# Fitting a minibinder to the strand edge and helices of cytosol aminopeptidase

On cytosol aminopeptidase from Gammaproteobacteria, an exposed beta strand runs beside a helical face of nonpolar and charged side chains. A 63-residue minibinder covers both, pairing its third strand with the target's and laying its sheet across the helical face. All structures and outcomes here are computed, and none has been confirmed by experiment.

Target sequence: MEFSVKSGSPEKQRSACIVVGVFEPRRLSPIAEQLDKISDGYISALLRRGELEGKPGQTLLLHHVPNVLSERILLIGCGKERELDERQYKQVIQKTINTLNDTGSMEAVCFLTELHVKGRNNYWKVRQAVETAKETLYSFDQLKTNKSEPRPPAT

Starting binder: MAKEFKIIKAIFGNLIAIAISSDEGGFRIKFPKDVSELDKTVDRYKKYAKSFDKNAKIEFIDN

In silico complex, binder last:
Amino acid sequence: MEFSVKSGSPEKQRSACIVVGVFEPRRLSPIAEQLDKISDGYISALLRRGELEGKPGQTLLLHHVPNVLSERILLIGCGKERELDERQYKQVIQKTINTLNDTGSMEAVCFLTELHVKGRNNYWKVRQAVETAKETLYSFDQLKTNKSEPRPPAT
Amino acid sequence: MAKEFKIIKAIFGNLIAIAISSDEGGFRIKFPKDVSELDKTVDRYKKYAKSFDKNAKIEFIDN
């Protein structure tokens, strides 16, 4: 039985992979910044070391971040905030879904809805995740076939 | 006013995706490995929505 969790509190999401954005150059999105504060600068330290620059499609998967209930945080590069349009948003979502699949994260709590895309609301962004996952994962799986059924990656 | 949630399901071949969202905040997404896990996830997402508002309105969207 899961405990009730406050809506929108990223650090209190239990047993999920949390997905948050990072802008180029090395600037945390608001939710990522909140996670950074609660973890005593754990995420910003990685950016200062050059572990992630925020370019579109860059990823960094973190495990057991201090004071965060989720087992994993996926940082996804979103490019420059002012240049994020519908096409780039779909590409960011596509990379997110592929990375979650490749790393065996079967469920995630995604905060990429906080990213601004002109004229597009929360529902449109969620639809991109579902529709892009269908397009991307189905196409990729069909090309690989089931001849030696790939295992989920070891975690 | 009652809080509104959408539960979106997509089944394409062997790929199953399900998400739950509202008009604000983040969303949950899962890739159940079969229909049994999908059905259990639907039940969990209904309870999740009700935990915010017992009178939550849930729209089911099949894609």
């Amino acid at each position: 039985m899961e405990f009730s969790v406050k809506s929108g509190s990223p650090e209190k999401q239990r047993s999920a992979c949390i997905v948050v954005g990072v802008f180029e150059p090395r600037r945390l999105s608001p939710i990522a910044e909140q996670l950074d504060k609660i973890s005593d600068g754990y995420i910003s330290a990685l950016l200062r070391r050059g572990e992630l620059e925020g370019k579109p499609g860059q990823t960094l998967l973190l495990h057991h971040v201090p004071n965060v209930l989720s087992e994993r945080i996926l940082l996804i590069g979103c490019g420059k905030e002012r240049e994020l349009d519908e096409r780039q948003y779909k590409q960011v979502i596509q990379k997110t879904i592929n990375t979650l699949n490749d790393t065996g994260s079967m469920e995630a709590v995604c905060f990429l809805t906080e990213l601004h895309v002109k004229g597009r609301n929360n529902y449109w962004k969620v639809r991109q995740a579902v529709e892009t996952a269908k397009e991307t994962l189905y196409s990729f799986d069909q090309l690989k076939t089931n001849k030696s059924e790939p295992r989920p990656p070891a975690t | 006013m009652a809080k509104e949630f959408k539960i979106i399901k997509a089944i394409f071949g062997n790929l199953i995706a399900i998400a739950i969202s509202s008009d604000e905040g983040g969303f949950r997404i899962k890739f159940p490995k079969d229909v049994s896990e999908l059905d259990k996830t639907v039940d969990r997402y209904k309870k999740y929505a009700k935990s915010f508002d017992k009178n939550a309105k849930i729209e089911f969207i099949d894609n």

Each variant makes substitutions in the best design so far, and they carry forward only if it ranks better.

## The sheet over the helical face

The first variant changes phenylalanine 12 to histidine, alanine 19 to valine and aspartate 23 to asparagine. It is a far poorer predicted binder. Originally, binder Phe12 rests against target Lys134 and Tyr138, while the other two positions only graze the surface. The variant cannot be placed reliably, leaving the cause open.

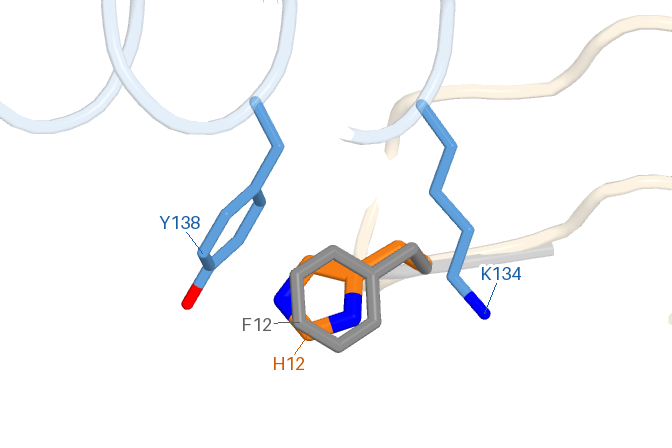
Phenylalanine 12 to histidine, overlaid on the earlier pose, with the old side chain gray, the new one orange and target Lys134 and Tyr138 blue. Throughout, dashed lines are the polar contacts of just the one model drawn; a bond that most other predictions lack is treated as absent in the text.

Combining phenylalanine 12 to histidine with arginine 28 to isoleucine and phenylalanine 31 to isoleucine is predicted to be tolerated, without gain. The binder shifts, losing a hydrogen bond to target Gln13 and position 31's contacts with target Ile97 and Leu137. Its backbone bond to target Met106 survives, which may help it absorb the changes.

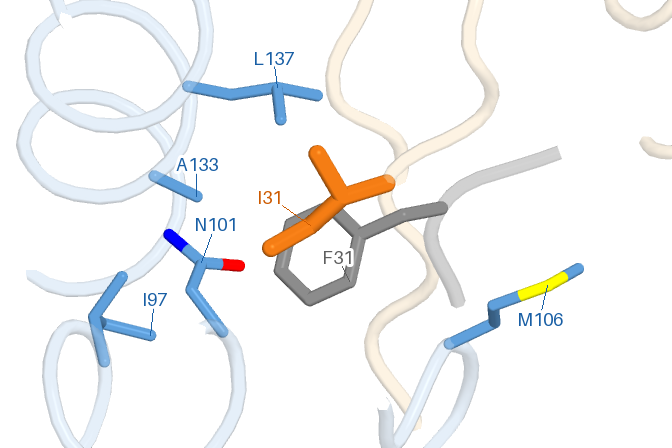
Phenylalanine 31 to isoleucine among target Ile97, Met106, Ala133 and Leu137.

With leucine 15 to phenylalanine, lysine 30 to glutamate and isoleucine 61 to lysine, the design ranks about the same. The new ring spreads across target Ala133, Lys134, Leu137 and Tyr138. However, binder Glu30 puts a like charge beside target Glu107, which loses its hydrogen bond to binder Tyr45. Gains and losses may cancel.

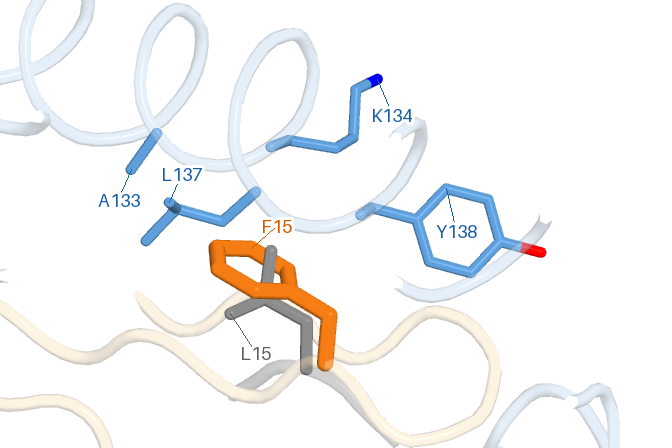
Leucine 15 to phenylalanine beside target Ala133, Lys134, Leu137 and Tyr138.

Changing glutamate 24 to leucine and phenylalanine 27 to methionine is predicted to destabilize the complex greatly. Binder Phe27 normally bonds to the backbone of target Cys110 and nestles its ring among target Thr113, Val126 and Ala129. No dependable arrangement emerges for the variant. Flexible methionine may fill that space poorly, though the leucine could also contribute.

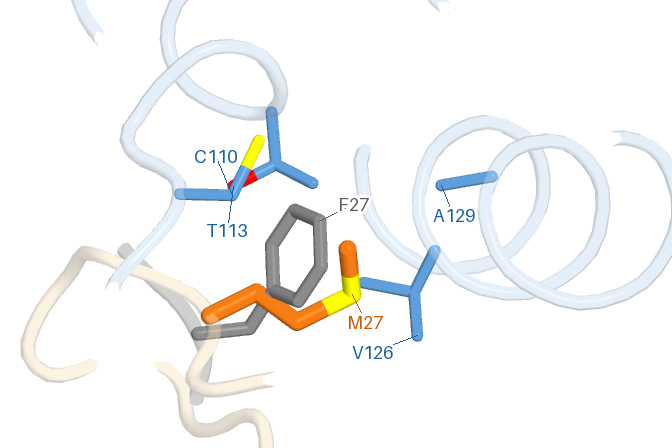
Phenylalanine 27 to methionine with target Cys110, Thr113, Val126 and Ala129.

Alanine 19 to tryptophan, alone, ranks far worse. The alanine, on the binder's second strand, lightly brushes target Val126 and Val130. With tryptophan the binder has no clear placement, suggesting that this light contact leaves little spare room.

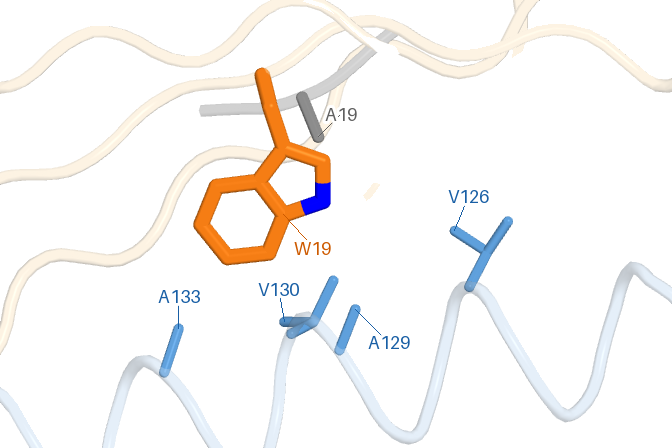
Alanine 19 to tryptophan facing target Val126, Ala129, Val130 and Ala133.

Alanine 19 to proline is also predicted to be severely damaging, again leaving the docking uncertain. Proline lacks the amide hydrogen that strands use for pairing. The position probably needs a residue that is both small and comfortable in a sheet, which could also explain the first variant's result with valine.

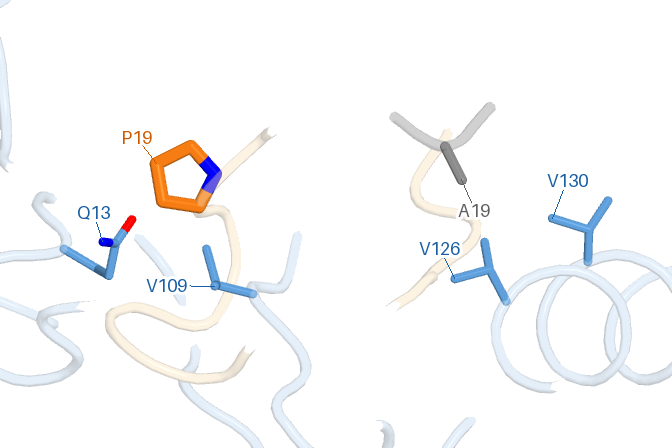
Alanine 19 to proline, overlaid on the earlier pose, with target Val109, Val126 and Val130.

## The turn and the rim

Glycine 26 to proline gives a better predicted binder and is carried forward. In the loop entering the binder's third strand, glycine scarcely reaches the target, whereas proline sits against target Val109 and Phe111. Its ring adds nonpolar surface and may stiffen the turn, apparently outweighing a lost contact between binder Ile29 and target Ala129.

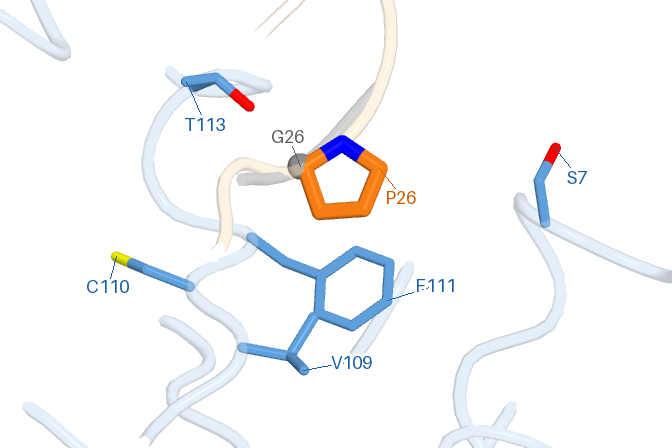
Glycine 26 to proline near target Val109, Cys110, Phe111 and Thr113.

Next come leucine 15 to histidine, valine 35 to aspartate and asparagine 63 to isoleucine. Together they are predicted to stabilize the complex, and all are kept. Binder His15 stays against target Leu137 and adds a hydrogen bond to target Asp141. At the binder's tail, Ile63 trades a hydrogen bond with target Arg127 for packing along Arg127, Val130 and Glu131, plus a backbone bond to target Lys134. Binder position 35 makes no lasting contact either way, but no substitution can be credited alone.

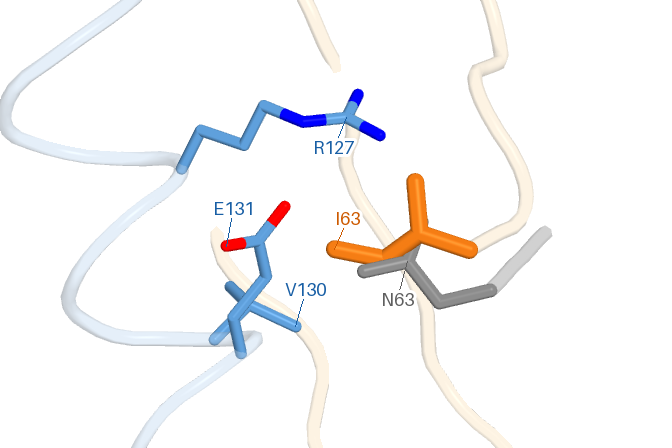
Asparagine 63 to isoleucine alongside target Arg127, Val130 and Glu131.

Asparagine 14 to histidine with aspartate 23 to asparagine leaves the ranking essentially unchanged. These loop residues merely skim target Asp141 and Asn122, respectively. Two of the first variant's substitutions have now been tolerated in other combinations, pointing to valine 19 as its likely problem.

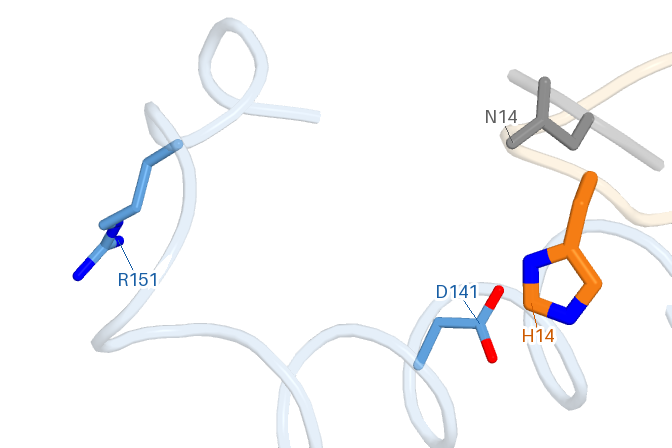
Asparagine 14 to histidine near target Asp141 and Arg151.

A variant with glycine 25 to threonine, phenylalanine 27 to tryptophan and isoleucine 29 to lysine ranks far worse. All three positions previously made backbone hydrogen bonds, reaching target Thr113, Asn122, Cys110 and Ala108, and now the complex cannot be modelled with confidence. Threonine could strain the turn, tryptophan could crowd the pocket, and lysine could bury a charge.

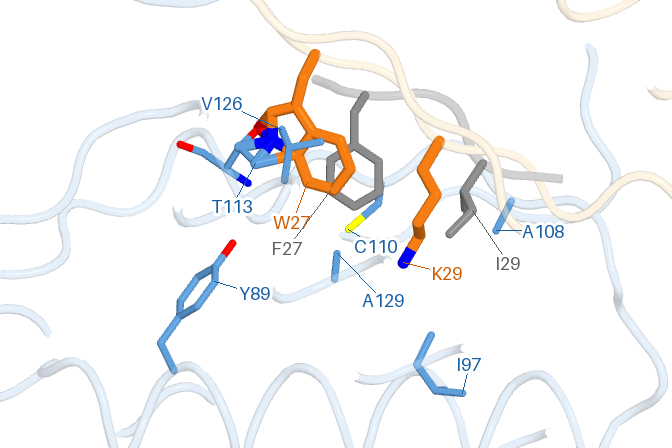
Phenylalanine 27 to tryptophan and isoleucine 29 to lysine with target Ala108, Cys110, Val126 and Ala129.

Serine 21 to methionine is predicted to be neutral. Serine, on the binder's second strand, touches target Val126, and methionine extends to target Asn122 and Tyr123 as well. Meanwhile binder Ala10 parts from target Lys134, perhaps offsetting the extra reach.

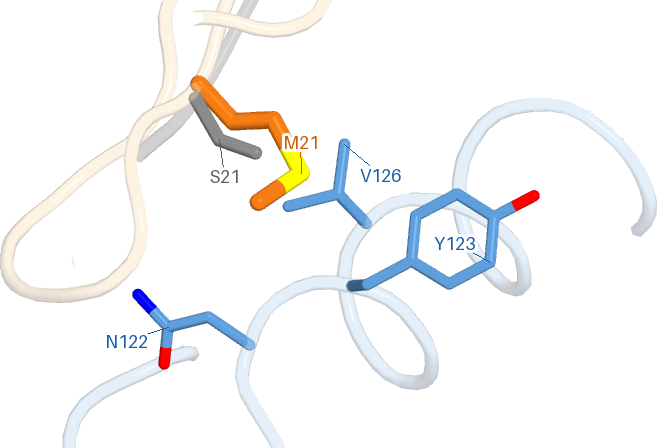
Serine 21 to methionine beside target Asn122, Tyr123 and Val126.

In the binder's helix, phenylalanine 52 to isoleucine ranks about level. The ring's contacts with target Lys6 and Ser7 disappear, while binder Glu4 and Asp23 gain backbone hydrogen bonds to target Tyr123. The ring seems dispensable, possibly because the interface adjusts elsewhere.

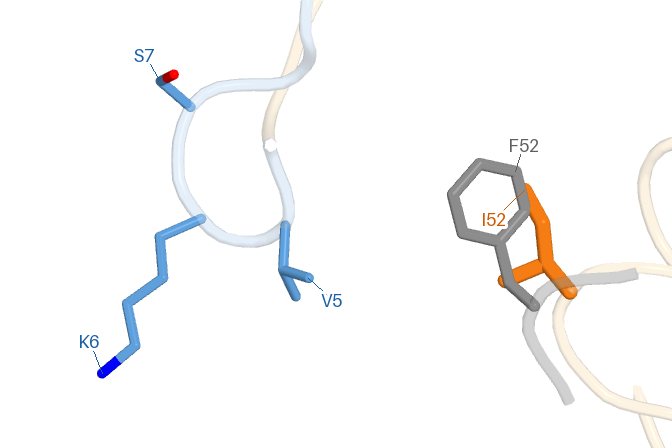
Phenylalanine 52 to isoleucine near target Val5, Lys6 and Ser7.

Pairing glutamate 24 to glutamine with proline 26 to lysine makes a much poorer predicted binder. Position 24 remains peripheral. The lysine still meets target Val109 and Phe111 and even bonds to the backbone of target Ser7, although binder Arg28 loses a salt bridge to target Glu107. These contacts hardly explain so large a drop, and lost rigidity in the turn is one possibility.

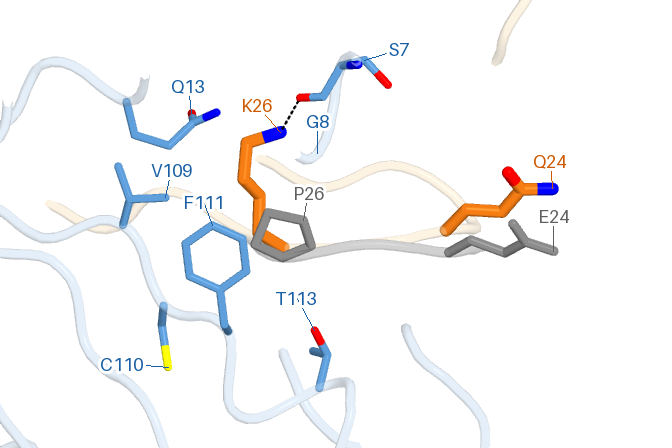
Proline 26 to lysine and glutamate 24 to glutamine with target Ser7, Gln13, Val109 and Phe111.

Alanine 10 to leucine plus proline 32 to lysine makes no real difference to the ranking. On the first strand, leucine keeps alanine's contact with target Lys134 and adds target Val130, but binder Ile63 loses that same valine. The loop lysine only brushes target Met106 and Leu137. Packing seems mostly to be redistributed.

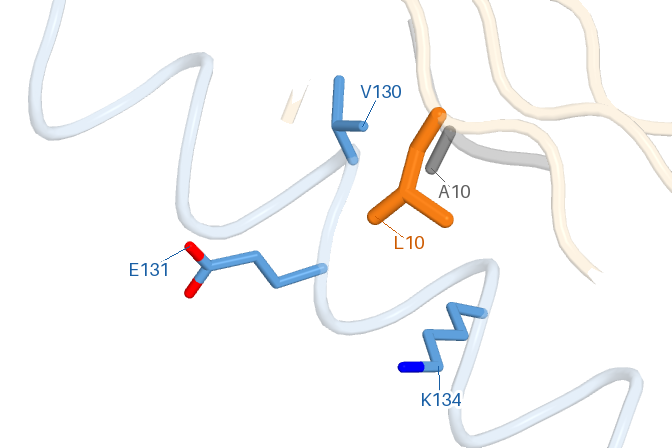
Alanine 10 to leucine facing target Val130, Glu131 and Lys134.

Changing aspartate 23 to lysine and proline 26 to threonine is predicted to be highly damaging. The proline had lain against target Ser7, Val109 and Phe111, and the variant finds no convincing fit. Both replacements of this proline coincide with steep declines, suggesting that its ring matters, though neither is tested alone.

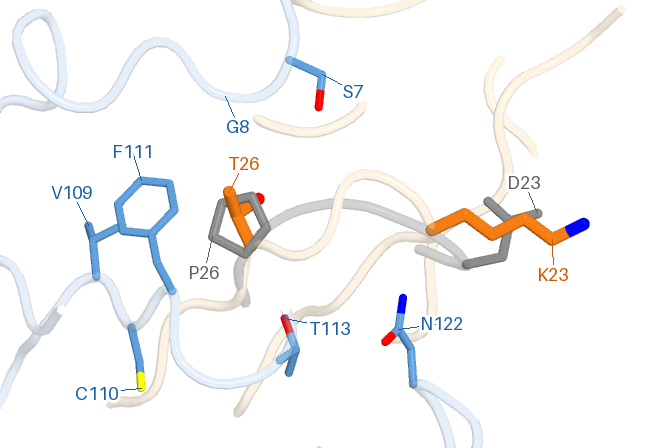
Proline 26 to threonine and aspartate 23 to lysine with target Ser7, Val109, Phe111 and Asn122.

## The flanks of the sheet

Serine 51 to isoleucine with isoleucine 61 to tyrosine ranks alongside the best design so far. Binder position 51 has no persistent contact before or after. On the fourth strand, position 61 lets go of target Tyr123, which gains backbone bonds from binder Glu4 and Asp23, possibly in compensation.

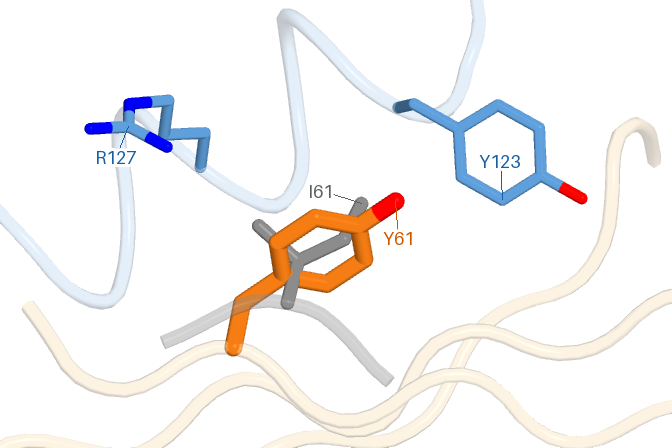
Isoleucine 61 to tyrosine near target Tyr123 and Arg127.

On the first strand, alanine 10 to glycine and phenylalanine 12 to lysine are predicted to be advantageous together, and both are kept. Where phenylalanine touched target Lys134, lysine also lies along target Tyr138 and forms a salt bridge with target Glu135. Its hydrocarbon stem and charged tip suit this mixed surface. Glycine makes less contact than alanine but may let the sheet settle, as binder Ile29 now reaches target Ala129 and Val130. Their separate contributions are unknown.

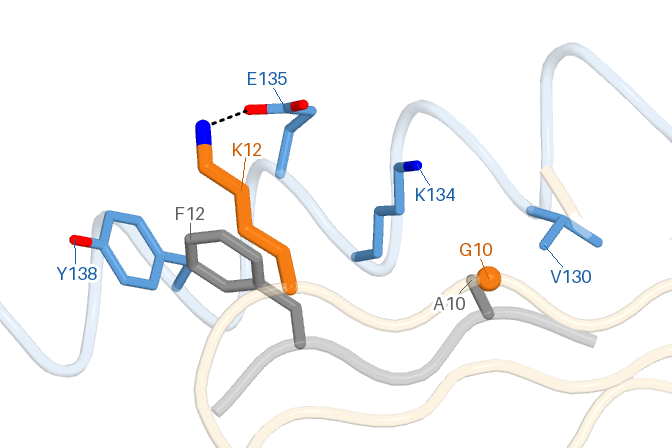
Phenylalanine 12 to lysine and alanine 10 to glycine with target Val130, Lys134, Glu135 and Tyr138.

On the third strand, lysine 30 to alanine is predicted to be tolerated, with no improvement. Lysine leans on target Glu107, whereas alanine only just reaches it and target Met106. Despite the opposite charges, that contact appears to contribute little.

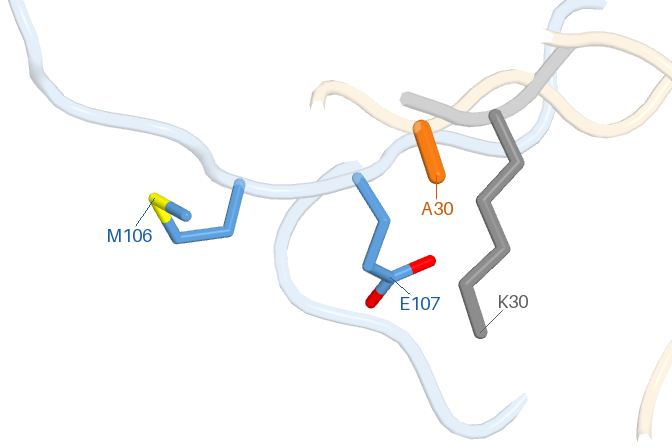
Lysine 30 to alanine beside target Met106 and Glu107.

## The whole interface

The best design overall ranks far better than the start and has a confidently predicted interface. It carries alanine 10 to glycine, phenylalanine 12 to lysine, leucine 15 to histidine, glycine 26 to proline, valine 35 to aspartate and asparagine 63 to isoleucine.

Final binder: MAKEFKIIKGIKGNHIAIAISSDEGPFRIKFPKDDSELDKTVDRYKKYAKSFDKNAKIEFIDI

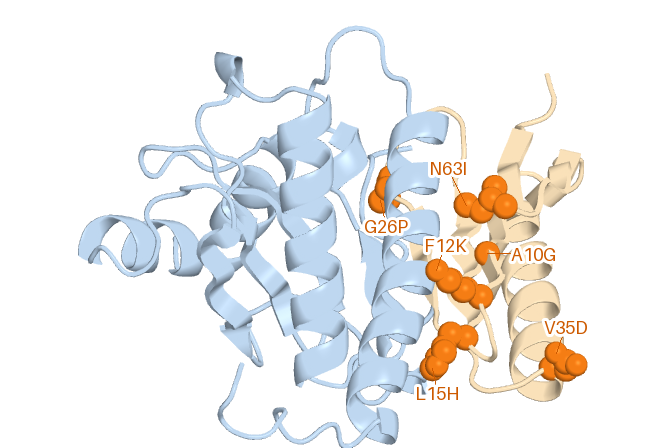
The final complex, with the target pale blue, the binder pale orange and side chains that differ from the start as orange spheres.

The predictions favor a binder whose positions 27, 29 and 31 pair with the backbone of target Cys110, Ala108 and Met106 while pointing nonpolar side chains at the helical face. Phenylalanine suits position 27 and isoleucine position 29, while position 31 appears more forgiving. The preceding turn does best with glycine at 25 and proline at 26, the only substitution to improve the ranking on its own.

At the rim, the favored designs match the target's acids, with binder Lys12 meeting target Glu135 and binder His15 meeting target Asp141, while a nonpolar residue at 63 covers target Val130. Each arrived with other substitutions, so its individual worth is less certain.

The predictions argue against bulk or proline at binder position 19 and, more tentatively, against replacing Pro26 or Phe27 or putting a charge at 29. Larger nonpolar side chains at 10, 15 and 21 touch more of the target, yet the variants carrying them show no predicted gain.